An asparagine at the end of a largely nonpolar helix face marked the binding site on the target, 4a-hydroxytetrahydrobiopterin dehydratase from Burkholderiales. Beyond it lay a loop and a short strand. The binder was a nanobody. Every structure and binding effect described here was predicted by computer, and none was measured.

Target sequence: MNAPHTSCDQHARVPVLDITAIATHLNRVPQWKIEDERLTRSFHFSTAAEAAVFVNRVAAMAESCNHHPRVDWWKRDVTLELYTHKSNGLTVRDFEFAETCDPLSEAIA

Starting nanobody: DVQLVESGGGLVQPGGSLRLSCAASESTIKGFTMAWYRQGPGEQRELVAVITTNEQPVYADSVKGRFTISRDNAKNMVYLLMSNLRPEDTAVYYCNRLQGRPWGQGTQVTVSS

Predicted complex (target, then binder):
Amino acid sequence: MNAPHTSCDQHARVPVLDITAIATHLNRVPQWKIEDERLTRSFHFSTAAEAAVFVNRVAAMAESCNHHPRVDWWKRDVTLELYTHKSNGLTVRDFEFAETCDPLSEAIA
Amino acid sequence: DVQLVESGGGLVQPGGSLRLSCAASESTIKGFTMAWYRQGPGEQRELVAVITTNEQPVYADSVKGRFTISRDNAKNMVYLLMSNLRPEDTAVYYCNRLQGRPWGQGTQVTVSS
């Protein structure tokens, strides 16, 4: 079964969100926070094997969307940091990725 | 509609600090993203800082690192701690829900030697 969404890959730079847009998007991802100008969340799993499954799913989504978070995996904890380097700021791509990660993690745990 | 009263403004020297307060009445702020705006002489009102319902702050680049927004839902208050003030921070400061209306009277901040 094909993924329900089209590819996120685009050639043009996506605009950096202004402060109003960032605040609005944060309300849709309440478990994420902004640290050091990065959209950040830590995920905790019951086992390291479950954490590995999550990391692999995140990597597959990153390749599909051509949008790659920083991934820090330690034992049963995975921290993701999202940022749009080509735009030098946070964009809708970061928030869309975050919105997809939340249900993905819930499906494993 | 929520009623908002800003206070804490004044005259301060460059490098100084001020703490602005926003007292809300008639309605709770608990469920709303709250914001501070400012309007300098001859300028349009601009957004300075916001604080989400989950207390996540977001700042305009011009004040990042110098201003801190906070909220106390139990007291129905929003605050703006301003540090290392510069003459360009001179403005009337307003508190509101993000993109909210109506506006209060504001509180004047003047940074001058």

Residues are numbered sequentially along each chain, without an antibody numbering scheme. The target's helix ran through Ile19 to Asn27, the loop held Pro30 and Trp32, and the strand held Lys33 and Ile34. Each mutant carried one replacement and was compared with the template, the best design up to that point. Replaced residues always belong to the nanobody, and the partners they touch to the target.

## Mutant 1: Leu98 to Tyr

Leu98, in CDR3, rested against the target's Thr20. Changing it to Tyr gave a mutant that underperformed in silico. No reliable binding pose emerged, perhaps because the ring was too bulky beside the helix.

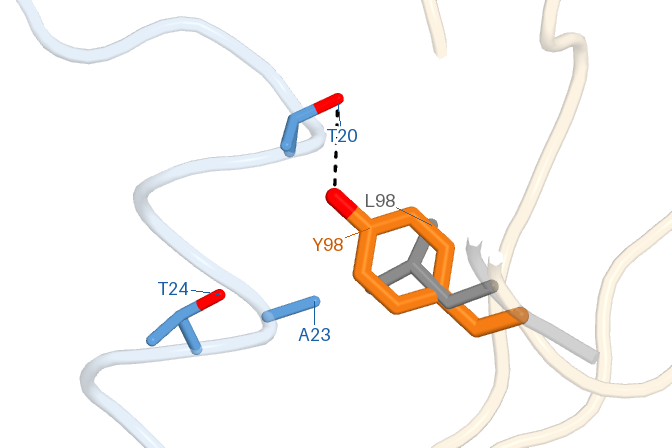
Leu98 to Tyr near Thr20, Ala23 and Thr24, with the old side chain gray, the new one orange and target residues blue. Only one of the repeated predictions is pictured each time, with dashes for its possible hydrogen bonds; the text follows the consensus of the predictions, so the two can differ.

## Mutant 2: Phe32 to Tyr

Phe32, in CDR1, had no lasting contact with the target. With Tyr there, the mutant performed about as well as the template, which was retained. Tyr found no steady partner either, so its added hydroxyl probably had little to offer.

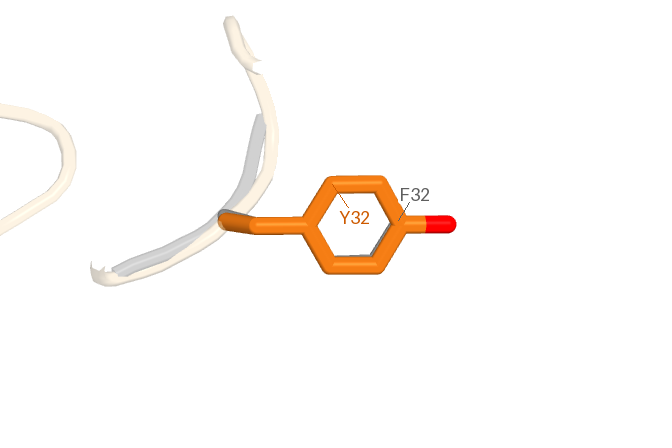
Phe32 to Tyr, with no target residue near enough to draw.

## Mutant 3: Val58 to Leu

Val58, in CDR2, lay against Ile19 and Ile22. The Leu mutant outperformed the starting design in silico and became the template.

Leu58 touched Ile22, Ala23, Leu26 and Ile34, its extra length apparently letting it span the hydrophobic patch between helix and strand. The nanobody's Asn54 and Gln56 also gained hydrogen bonds to the backbone of Pro30 and Ile34, respectively, while its Val50 lost contact with Ile19.

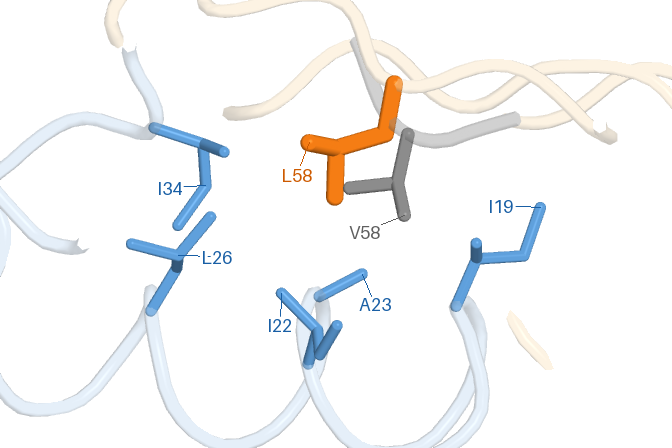
Val58 to Leu among Ile19, Ile22, Ala23, Leu26 and Ile34.

## Mutant 4: Leu98 to Asp

In the new template, Leu98 only grazed Thr20, Ala23 and Thr24. Asp in its place underperformed. It made no steady contact, although the nanobody's Thr52 now reached Ala23 and its Thr53 hydrogen-bonded to Asn27. Even a light nonpolar touch may have been preferable to an unpaired charge.

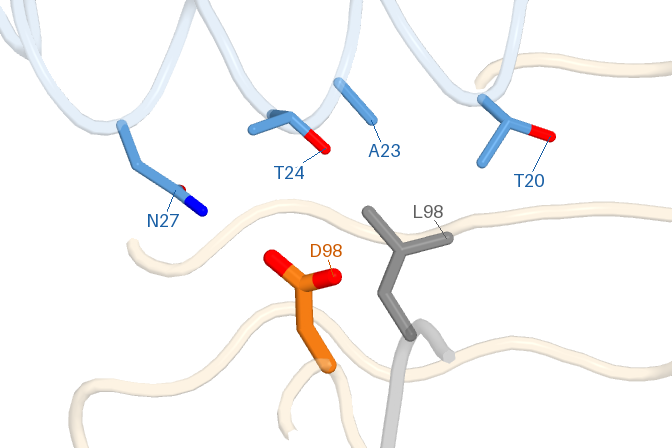
Leu98 to Asp near Thr20, Ala23, Thr24 and Asn27.

## Mutant 5: Val50 to Asn

Val50, in CDR2, sat against Ala23. Its replacement with Asn underperformed by a wide margin, and the complex could not be modelled with confidence. Burying an amide costs it its bonds to water, and alanine's methyl group probably offered no compensation.

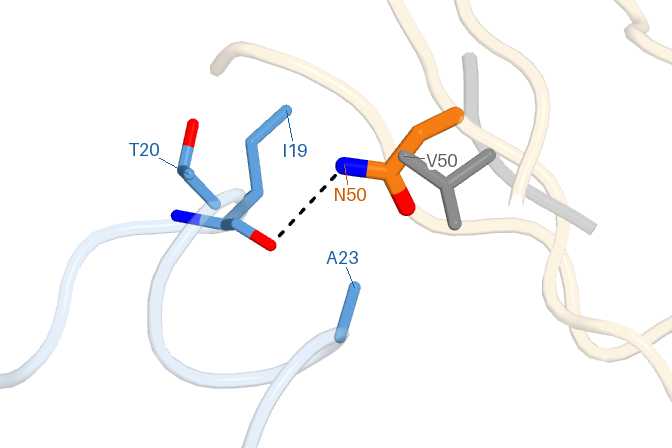
Val50 to Asn facing Ile19, Thr20 and Ala23.

## Mutant 6: Leu58 to Phe

Phe was tried at Leu58, which nestled among Ile22, Ala23, Leu26 and Ile34. This mutant heavily underperformed the template and had no dependable pose. Since Phe is also hydrophobic, the likely difficulty was its broad, rigid shape.

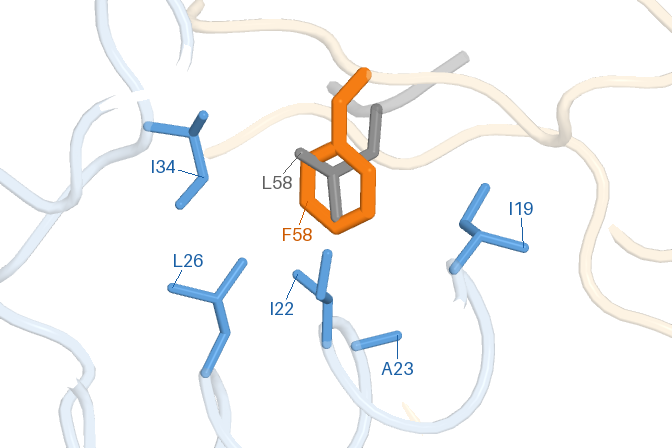
Leu58 to Phe among Ile19, Ile22, Ala23, Leu26 and Ile34.

## Mutant 7: Leu58 to Lys

Lys brought a flexible, charged chain to the same nonpolar contacts of Leu58. In silico, it underperformed severely. The binding pose became uncertain, plausibly because the patch had no partner for a buried positive charge.

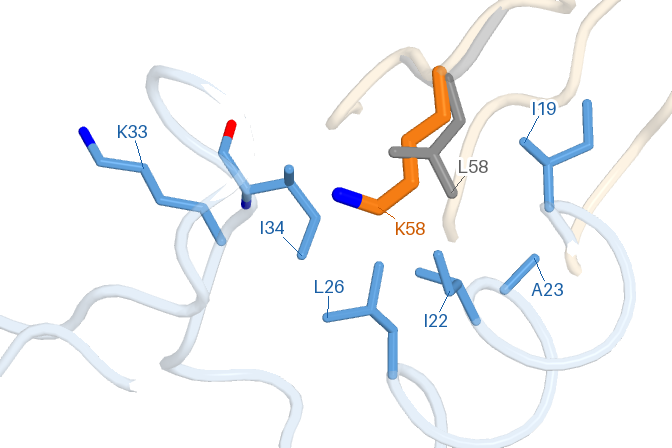
Leu58 to Lys, laid onto the template's pose, near Ile19, Ile22, Ala23, Leu26, Lys33 and Ile34.

## Mutant 8: Leu58 to Trp

Trp, the largest side chain, next took Leu58's place between helix and strand. The mutant greatly underperformed, with no credible pose. The double ring probably needed more room than the patch allowed.

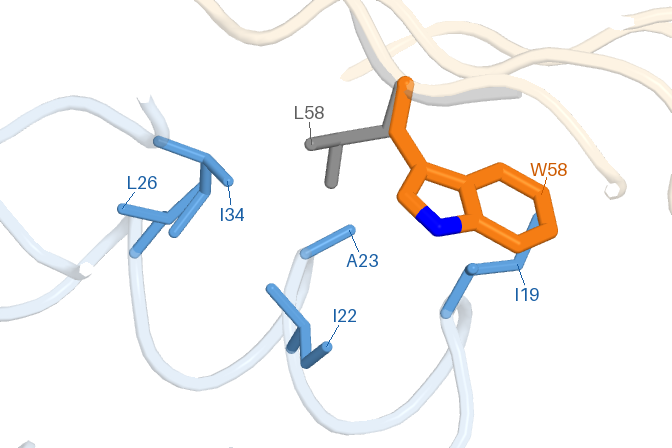
Leu58 to Trp, laid onto the template's pose, near Ile19, Ile22, Ala23, Leu26 and Ile34.

## Mutant 9: Leu58 to Tyr

Leu58, with the same hydrophobic neighbors, was changed to Tyr. Here too the mutant underperformed badly and could not be placed reliably. Phe had fared similarly, so the ring seemed a sufficient explanation without the hydroxyl.

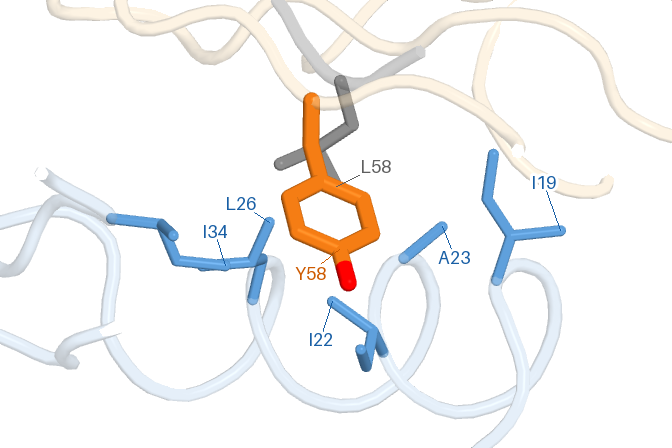
Leu58 to Tyr among Ile19, Ile22, Ala23, Leu26 and Ile34.

## Mutant 10: Leu98 to Tyr

This replacement was revisited with Leu58 present and Leu98 just brushing Thr20, Ala23 and Thr24. It underperformed by a large margin, again without a trustworthy pose. A lightly engaged position, it seemed, need not have room for a larger residue.

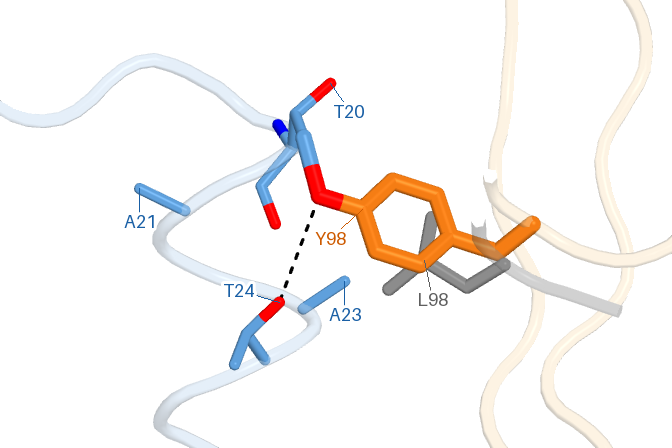
Leu98 to Tyr near Thr20, Ala21, Ala23 and Thr24.

## Mutant 11: Asn54 to Arg

Asn54, in CDR2, hydrogen-bonded to the backbone of Pro30. The Arg mutant underperformed in silico. Arg54 merely skimmed Pro30, though the nanobody's Leu58 gained contact with Ile19. Losing the short amide's well-placed hydrogen bond was the likely cost.

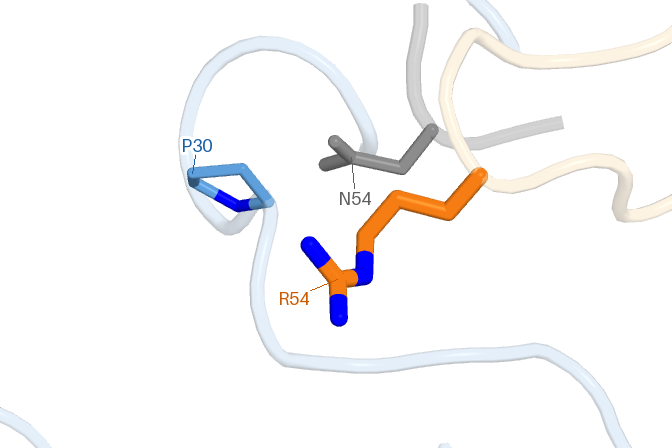
Asn54 to Arg beside Pro30.

## Mutant 12: Tyr59 to Met

Tyr59, in CDR2, made only glancing contact with Ile19. Met left performance essentially level, and the template stayed. The new contact was equally faint, suggesting a peripheral position.

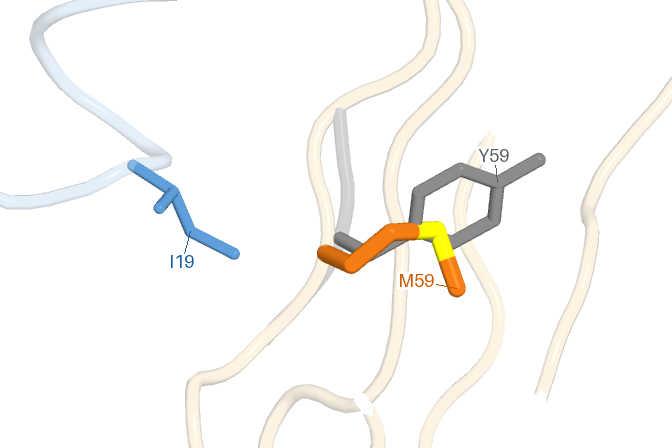
Tyr59 to Met beside Ile19.

## Mutant 13: Thr52 to Ile

Thr52, in CDR2, leaned on Leu26. With Ile there, the mutant outperformed the template and succeeded it.

Ile52 touched Ala23 as well as Leu26. Ile keeps threonine's branching but exchanges the hydroxyl for hydrocarbon, which probably suited this nonpolar face. Elsewhere in the nanobody, Leu58 picked up Ile19 and the framework residue Leu47 lost Thr20.

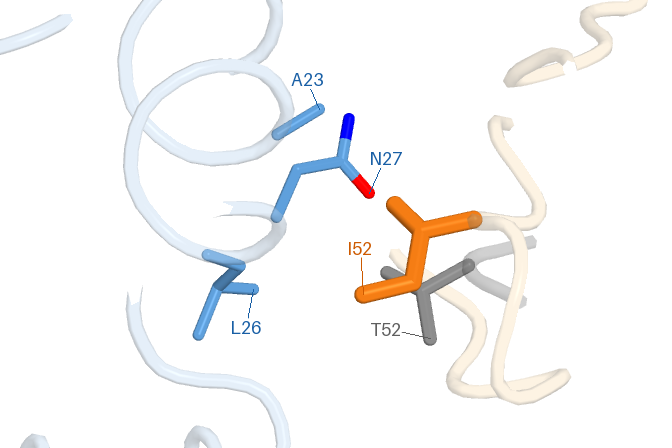
Thr52 to Ile facing Ala23, Leu26 and Asn27.

## Mutant 14: Leu58 to Tyr

Leu58 now contacted Ile19, Ile22, Ala23, Leu26 and Ile34, and Tyr was tried again. The mutant strongly underperformed, yielding no secure pose. Ile52 had apparently made the patch no more accommodating to a ring.

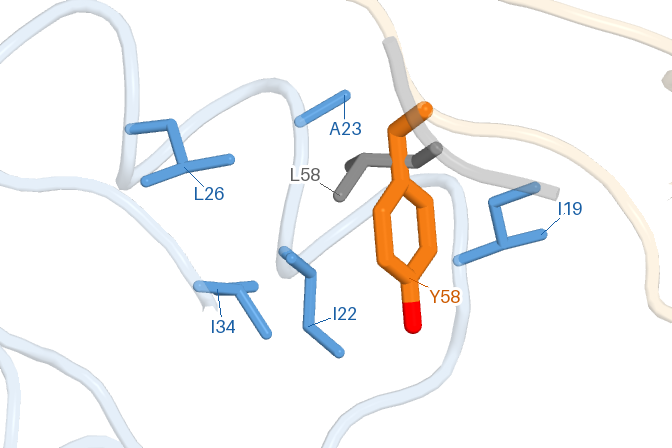
Leu58 to Tyr among Ile19, Ile22, Ala23, Leu26 and Ile34.

## Mutant 15: Gln56 to Lys

Gln56, in CDR2, lay along Lys33 and hydrogen-bonded to the backbone of Trp32 and Ile34. Lys underperformed drastically, leaving the pose unresolved. An amide can both donate and accept hydrogen bonds, whereas Lys only donates, and its charge may also have been repelled by the target's Lys33.

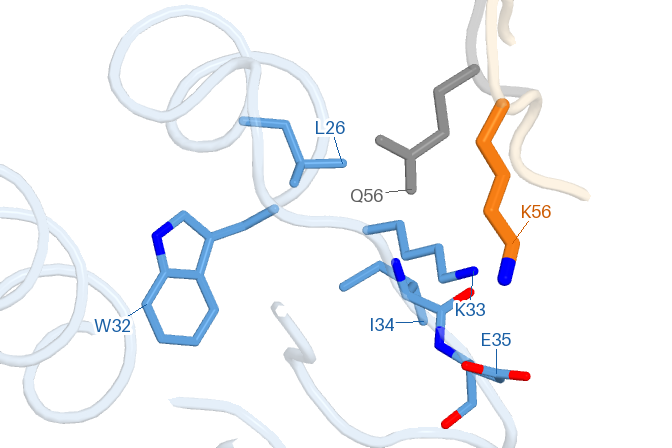
Gln56 to Lys, laid onto the template's pose, near Leu26, Trp32, Lys33, Ile34 and Glu35.

## Mutant 16: Thr33 to Ile

Thr33, in CDR1, formed a hydrogen bond with Asn27. The Ile mutant outperformed in silico and was carried forward as the template.

Ile33 gave up that bond and pressed against Ala23 and Asn27. The nanobody's Val50 met Ala23, its Ile52 reached Asn27, and its Thr53 made a backbone hydrogen bond with Asn27. Closer packing probably paid off while Asn27 still had a polar partner.

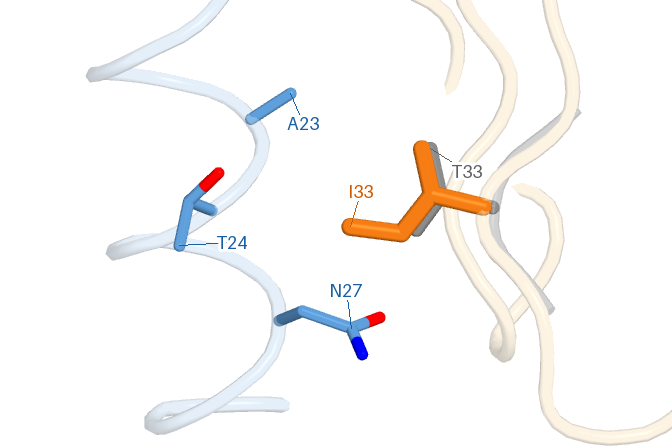
Thr33 to Ile facing Ala23, Thr24 and Asn27.

## Mutant 17: Asn54 to Leu

Asn54, still bonded to the Pro30 backbone, was changed to the similarly sized Leu. The result underperformed by a long way. Leu54 rested on Pro30, and the nanobody's Lys64 formed a salt bridge with Glu37. As with Arg, the hydrogen bond was gone, and the new contacts apparently could not make up for it.

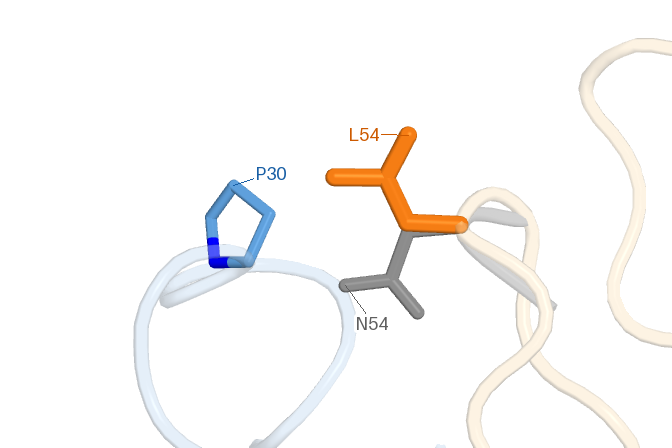
Asn54 to Leu beside Pro30.

## Mutant 18: Leu58 to His

His was placed at Leu58, amid Ile19, Ile22, Ala23, Leu26 and Ile34. It underperformed the template steeply and gave no convincing pose. Even a small ring, here a polar one, seemed a poor match for this aliphatic patch.

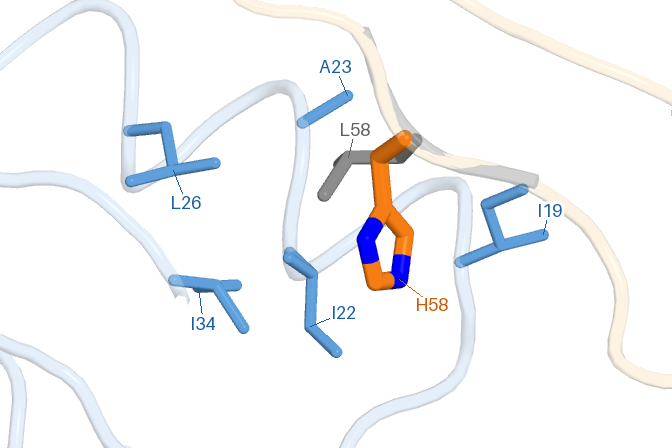
Leu58 to His among Ile19, Ile22, Ala23, Leu26 and Ile34.

## What the target preferred

The best design combined Val58 to Leu, Thr52 to Ile and Thr33 to Ile. It far outperformed the starting nanobody in silico, and its interface was predicted with confidence.

Final nanobody: DVQLVESGGGLVQPGGSLRLSCAASESTIKGFIMAWYRQGPGEQRELVAVIITNEQPLYADSVKGRFTISRDNAKNMVYLLMSNLRPEDTAVYYCNRLQGRPWGQGTQVTVSS

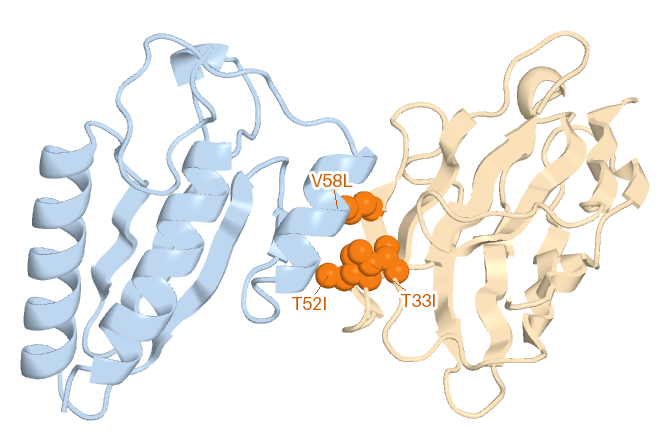
The final complex, with the target pale blue, the nanobody pale orange and the replaced side chains as orange spheres.

The predictions favored medium-sized, branched aliphatic side chains against the helix. The nanobody's Leu58 bridged the target's Ile19, Ile22, Ala23, Leu26 and Ile34, while its Ile33, Val50 and Ile52 gathered around Ala23. At the edge, its Leu47 covered Ile19, and its Leu98 and Gln99 met Thr20.

Toward the loop and strand, the models favored neutral polar residues: Thr53 bonded to the target's Asn27, Asn54 to the Pro30 backbone, and Gln56 to the backbone of Trp32 and Ile34.

On the nanobody, they argued against rings or Lys at position 58, Asn at 50, Tyr or Asp at 98, and giving up the amides at 54 and 56.